Designing a nanobody against a ThiS family protein

The target is a ThiS family protein from Desulfonatronum.

Target sequence: MLLEVKCYATLSKFQPTENEFHLGPHPMMRDLIAFLRIAEGEVKISFANGVVVGPDYELQEGDRIGLFPAVGGG

Starting nanobody, numbered sequentially along the chain: QVQLQESGGGLVQAGGSLRLSCAASGSISSDYMTTWYRQAPGKQREWVATMDSDGEIYYASSVEGRFTLSRDNAKNTVYLQMNSLKPEDTAVYYCNLDDDDGDYWGQGTQVTVSS

A model of the two together, with the target as the first chain:
């Protein structure tokens, strides 16, 4: 699955170097977050194509994904 | 507890400007993140802009170059300066404040941009 992922602020240390992800069938936002090795409590905002989405959002081919951290971005 | 009050919304012609305010009352920690979202009728909520706890500012591509986020710590208030407004910017704008103790939302302020 091809995704354009941007990890913002303190999550930038998890920024992937590739655009192709192997997340199994019908992957959700939580599956991407886990694949990137980000604890779910560290993500405050997730969005797809500019729209705020939840962890149960089913990822679509070509999605533009943004992740912002929870407070503590020190 | 923290309460947020948005203000500054209204009706404006395309090309005009508005400044939204998000004033926080109550006890907030010194480290907080402020986010503006917007939601038009029948559409999903969109991310607009975020100032993180370090003061770094991020904008959605749809508003970058037109909107400016700023903070007045003495008043515990965050401002969204909106310039070159377009009809597509019409929405209810919500502010969100996230600190160590909680996640707080305002009630929203309506922005309407007419052609």
């Amino acid at each position: 699955m091809l995704l354009e992922v941007k990890c913002y602020a303190t999550l930038s240390k998890f920024q992937p170097t590739e655009n192709e992800f192997h997340l199994g069938p019908h992957p959700m936002m939580r599956d991407l977050i886990a694949f990137l090795r980000i604890a779910e409590g560290e993500v405050k905002i997730s969005f797809a194509n500019g729209v705020v989405v939840g962890p149960d959002y089913e990822l679509q081919e070509g999605d533009r994904i943004g992740l912002f951290p929870a407070v503590g971005g020190g | 507890q923290v309460q947020l009050q948005e203000s500054g919304g209204g009706l404006v012609q395309a090309g005009g400007s508005l400044r939204l305010s998000c004033a926080a009352s109550g006890s907030i920690s010194s480290d907080y993140m402020t986010t503006w979202y917007r939601q038009a009728p029948g559409k999903q909520r969109e991310w607009v802009a975020t100032m993180d706890s370090d003061g770094e500012i991020y904008y959605a591509s749809s508003v970058e170059g037109r909107f400016t986020l700023s903070r007045d710590n003495a008043k515990n208030t965050v401002y969204l300066q909106m310039n070159s407004l377009k009809p597509e910017d019409t929405a209810v704008y919500y502010c969100n404040l996230d600190d160590d103790d909680g996640d707080y939302w305002g009630q929203g302020t309506q922005v309407t941009v007419s052609s």

Every structure and binding outcome here is a computed prediction, and nothing has been measured.

Binder D100, in CDR3, only grazes target V71. Does D100M improve the fit with the target?

Prediction: no, binding worsens. The variant has no reliable bound arrangement, so its contacts are unknown. A long, oily side chain may suit this peripheral spot poorly. The starting design remains the incumbent.

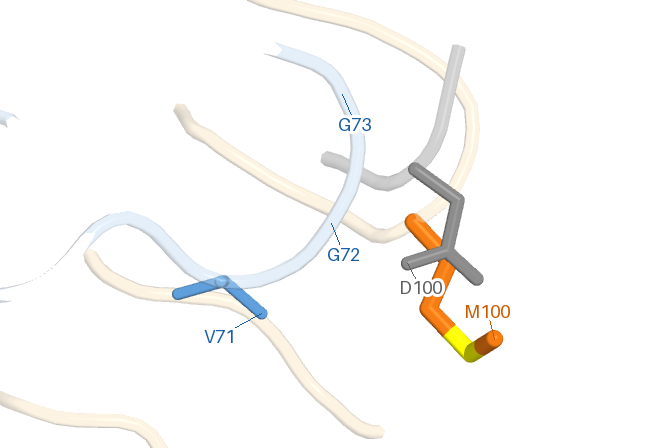
D100M near target V71, G72 and G73, with the old side chain gray, the new one orange and target residues blue. Each close-up shows one of several predicted models, with close polar atoms joined by dashes; a bond that most other predictions lack is treated as absent in the text.

Consider T34I+T50I. Binder T34, in CDR1, has no lasting target contact, while T50, in CDR2, rests against target F68. Does the pair raise, lower or preserve binding?

Prediction: it raises it. I34 still makes no consistent contact, I50 keeps F68, and binder W47 gains packing against target G50. Isoleucine plausibly suits an aromatic neighbor better than polar threonine does, but neither mutation can be credited alone. This variant becomes the incumbent.

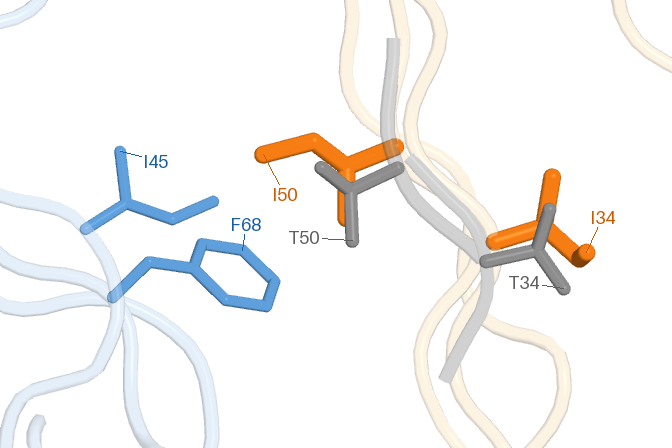
T34I+T50I, shown with target I45 and F68.

In this incumbent, binder D100 brushes target V71 and G72. Should D100N be avoided?

Prediction: not necessarily; it is about neutral. N100 keeps the same light contacts, and binder E46 now meets target G50. Asparagine retains the shape of aspartate without its charge, so that charge seems dispensable. The incumbent stays.

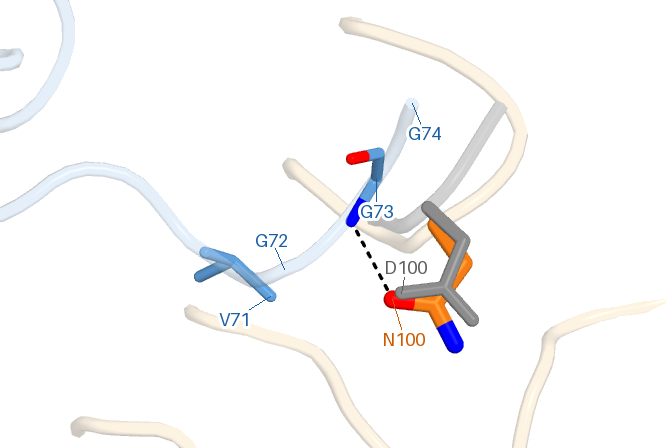
D100N beside target V71 through G74.

Binder D98, in CDR3, lies against target K44 and V71 and hydrogen-bonds to the V71 backbone. With D98K, does the binder become less sticky?

Prediction: yes, much less sticky. No dependable complex emerges. A likely cause is repulsion between the new lysine and target K44, both positively charged. The mutation is discarded.

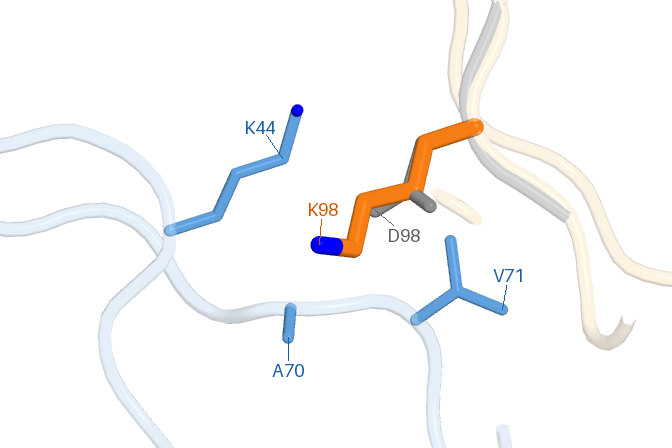
D98K overlaid on the incumbent's pose, with target K44, A70 and V71.

Binder Y32, in CDR1, makes glancing contact with target V71. Does Y32S improve complementarity?

Prediction: no, binding worsens. S32 has no regular target contact, although binder M33 picks up target I45 and binder D52 picks up target A9. The contacts explain little here; perhaps tyrosine helps shape its own loop. Y32 is kept.

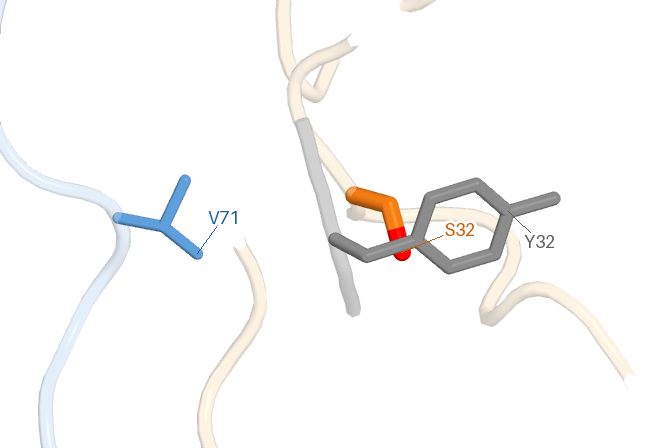
Y32S near target V71.

Consider D100Y, replacing the binder aspartate that skims target V71 and G72. Does binding rise, fall or hold?

Prediction: it falls sharply. The model cannot place this variant with confidence. Taken with methionine and asparagine, this suggests that the position tolerates a small polar group better than a bulky one. The incumbent stands.

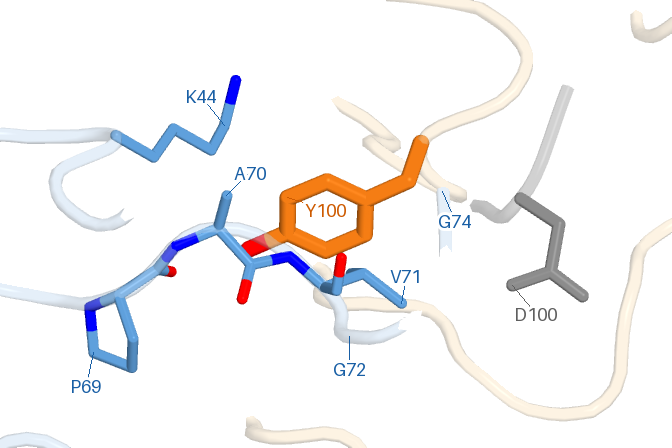
D100Y overlaid on the incumbent's pose, with target K44, P69 through G72, and G74.

Binder M33, in CDR1, presses against target K44 and F68, and binder I50 also meets F68. Should M33I+I50T be avoided?

Prediction: yes, binding drops steeply. No trustworthy docking remains. Both mutations alter neighbors of target F68, one trading a flexible chain for a branched one and the other restoring a polar group. Either could be responsible, and neither is retained.

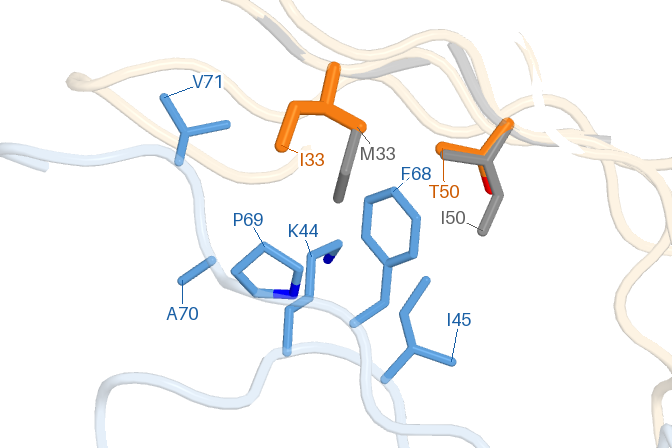
M33I+I50T overlaid on the incumbent's pose, with target K44, I45 and F68 through V71.

Binder Y32 grazes target V71, and binder N96, in CDR3, grazes target K44. Does Y32W+N96K make the binder less sticky?

Prediction: yes, less sticky. W32 still brushes V71, while K96 has no stable target contact. Binder I50 gains target F47, but binder D98 loses its packing on V71. The larger ring or the positive charge near target K44 could be at fault. The incumbent is unchanged.

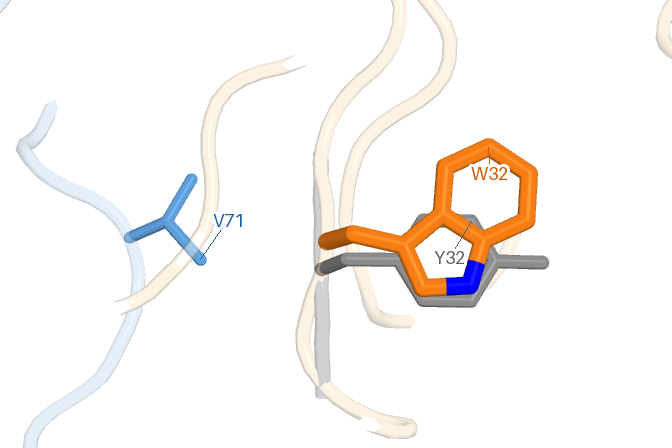
Y32W, from the Y32W+N96K variant, beside target V71.

Binder Y58, in CDR2, sits against target Y8 and F68, while binder D100 lightly meets target V71 and G72. Does Y58S+D100T improve the fit?

Prediction: no, binding worsens greatly. The bound arrangement becomes uncertain. Removing a ring from two aromatic partners is a plausible cause, though a contribution from D100T cannot be excluded. Both are set aside.

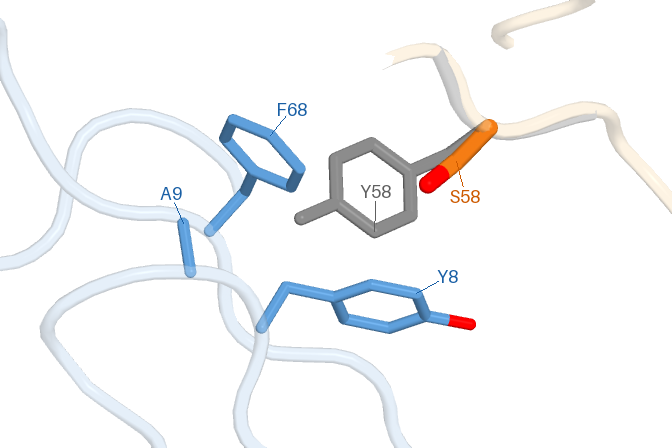
Y58S, from the Y58S+D100T variant, overlaid on the incumbent's pose with target Y8, A9 and F68.

Consider D31N in CDR1, where the binder's aspartate just reaches target V71. Does it raise, lower or preserve binding?

Prediction: it roughly preserves it. N31 forms a hydrogen bond with the backbone of target G72. That bond may simply replace one with water, bringing little net gain. The incumbent keeps D31.

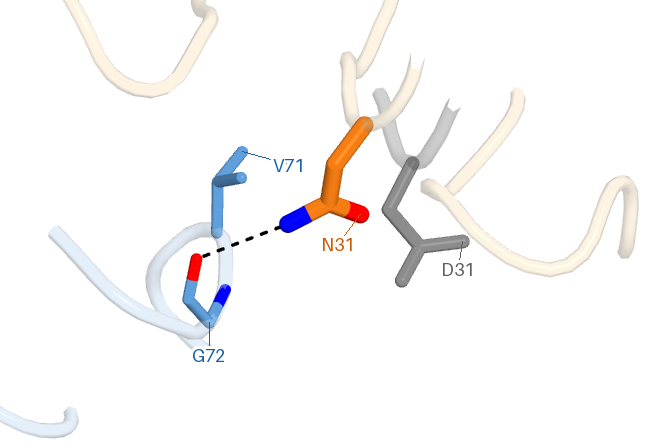
D31N beside target V71 and G72.

Binder M33 leans on target K44 and F68, and binder D103, in CDR3, forms a salt bridge with K44. Should M33I+D103E be avoided?

Prediction: yes, binding drops heavily. No convincing complex forms in the model. M33I has now appeared in two heavy losses, which casts suspicion on it without isolating it. The longer glutamate might also misalign the salt bridge. Neither mutation goes forward.

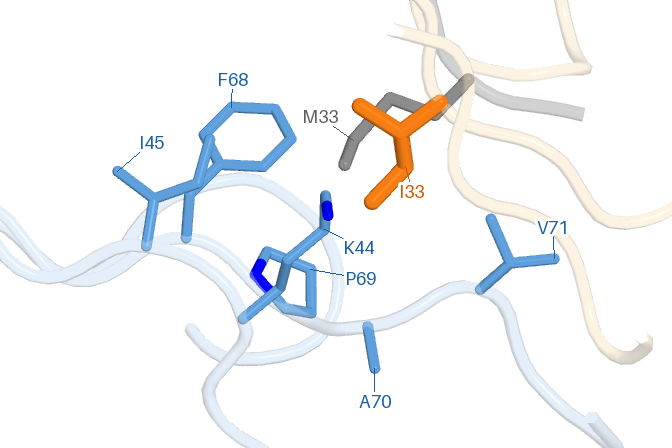
M33I, from the M33I+D103E variant, overlaid on the incumbent's pose with target K44, I45 and F68 through V71.

Binder D31 has only a slight contact with target V71. With D31I, does the binder become less sticky?

Prediction: yes, far less sticky. The variant cannot be positioned reliably. Since asparagine is tolerated, this site may prefer a polar side chain near water and target backbone, despite the neighboring valine. D31 stays.

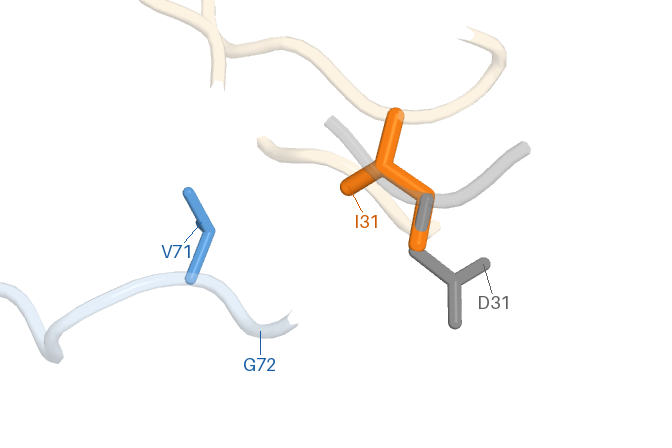
D31I near target V71 and G72.

Does Y32W alone, enlarging the binder ring that skims target V71, improve complementarity?

Prediction: no, binding worsens severely. There is no credible bound structure. Both serine and tryptophan fare worse than tyrosine, suggesting that the loop needs about that size. The contacts do not explain why the loss is milder with N96K present. The incumbent holds.

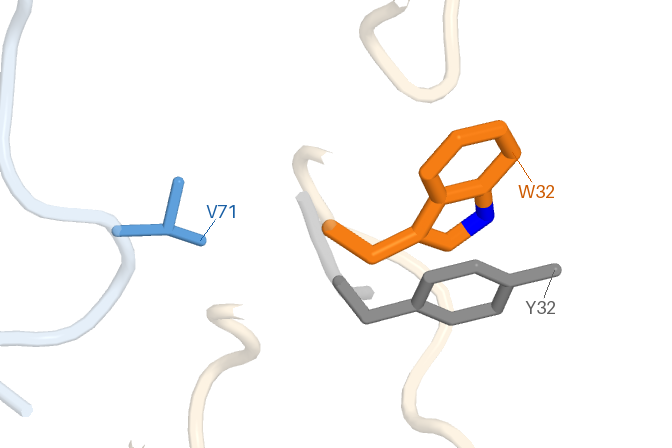
Y32W beside target V71.

Consider D100S, shortening the binder side chain that brushes target V71 and G72. Does binding rise, fall or hold?

Prediction: it holds about level. S100 retains a faint contact with V71. Like asparagine, serine is small and polar, which appears to be enough here. The incumbent is retained.

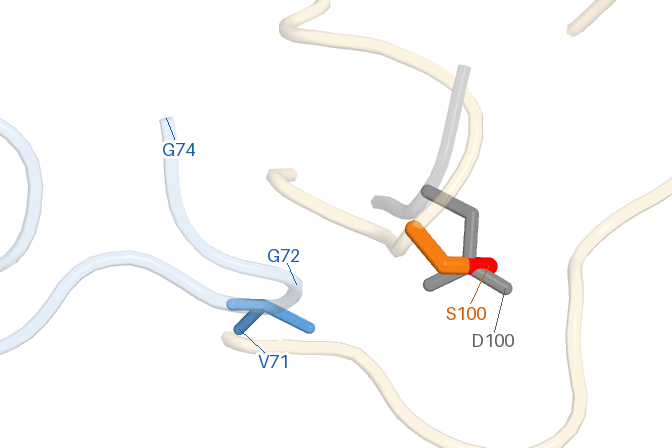
D100S with target V71, G72 and G74.

Binder D31 grazes target V71, and binder D52, in CDR2, rests against target F68. Should D31S+D52G be avoided?

Prediction: yes, binding drops a long way. The model settles on no firm arrangement. Glycine removes a side chain from F68 and may loosen CDR2, but D31S could contribute too. The pair is dropped.

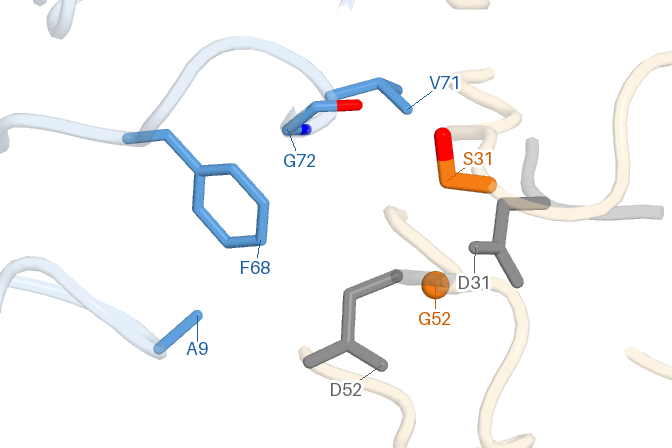
D31S+D52G overlaid on the incumbent's pose, with target A9, F68, V71 and G72.

Binder D52 holds a carboxylate against the ring of target F68. With D52Y, does the binder become less sticky?

Prediction: no, it becomes stickier. Y52 lies against target A9, F68 and P69 and hydrogen-bonds to the P69 backbone. Binder D31 and M33 also gain packing against target V71. Tyrosine probably helps by covering a nonpolar patch while still offering a polar group. This variant becomes the incumbent.

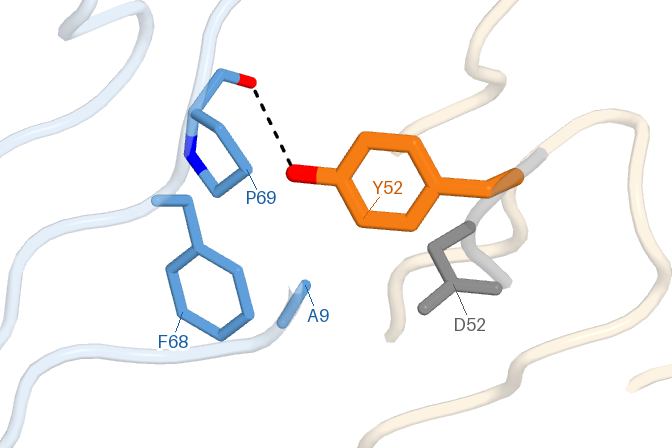
D52Y with target A9, F68 and P69.

In this incumbent, binder D98 lies along target K44 and forms a salt bridge with it. Does D98L improve the fit?

Prediction: yes, binding improves. L98 gives up the salt bridge but nestles against target K44 and I45. Lysine has a hydrocarbon stem, and covering it together with the isoleucine may be worth more than an exposed ion pair. Leucine also avoids the repulsion suspected for D98K. This mutation is kept.

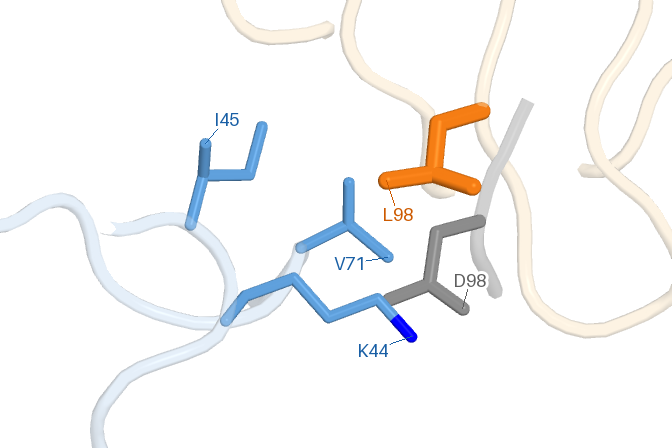
D98L with target K44, I45 and V71.

The best design overall carries T34I+T50I+D52Y+D98L. It is predicted to bind far better than the starting nanobody, with a confidently modelled interface.

Final sequence: QVQLQESGGGLVQAGGSLRLSCAASGSISSDYMITWYRQAPGKQREWVAIMYSDGEIYYASSVEGRFTLSRDNAKNTVYLQMNSLKPEDTAVYYCNLLDDDGDYWGQGTQVTVSS

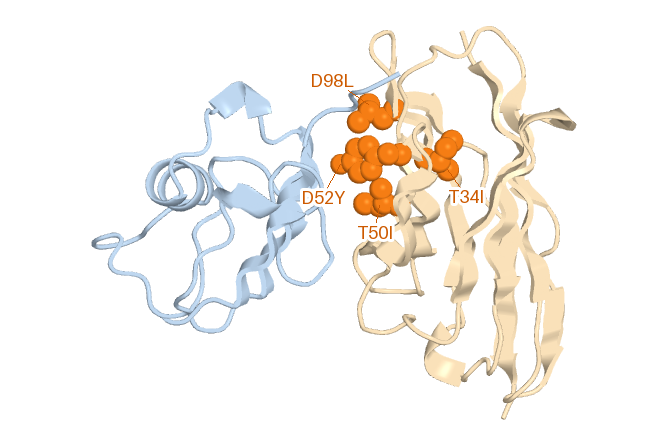
The final complex, with the target pale blue, the binder pale orange and side chains that differ from the start as orange spheres.

What, then, does this target want from a binder? The predictions favor aromatic and aliphatic coverage of the surface around target F68, supplied by binder W47, I50, Y52 and Y58. Y52 extends that coverage to target A9, P69 and V71 and adds a hydrogen bond to the target backbone. The framework takes part too, though it is never varied: binder Y37 meets target F47 and V52, binder Q44 meets target V51, and binder W47 shares a backbone hydrogen bond with target G50.

Near target K44 and I45, the predictions favor nonpolar side chains, with leucine at binder position 98 and methionine retained at 33. Toward the target's tail, from V71 onward, they favor small polar residues: aspartate or asparagine at binder position 31, and either of those or serine at 100. Tyrosine is the best residue tried at binder position 32.

They argue against lysine at binder position 98, isoleucine at 31, serine or tryptophan at 32, and bulky side chains at 100. M33I, Y58S and D52G also deserve caution, although each is seen only alongside another mutation.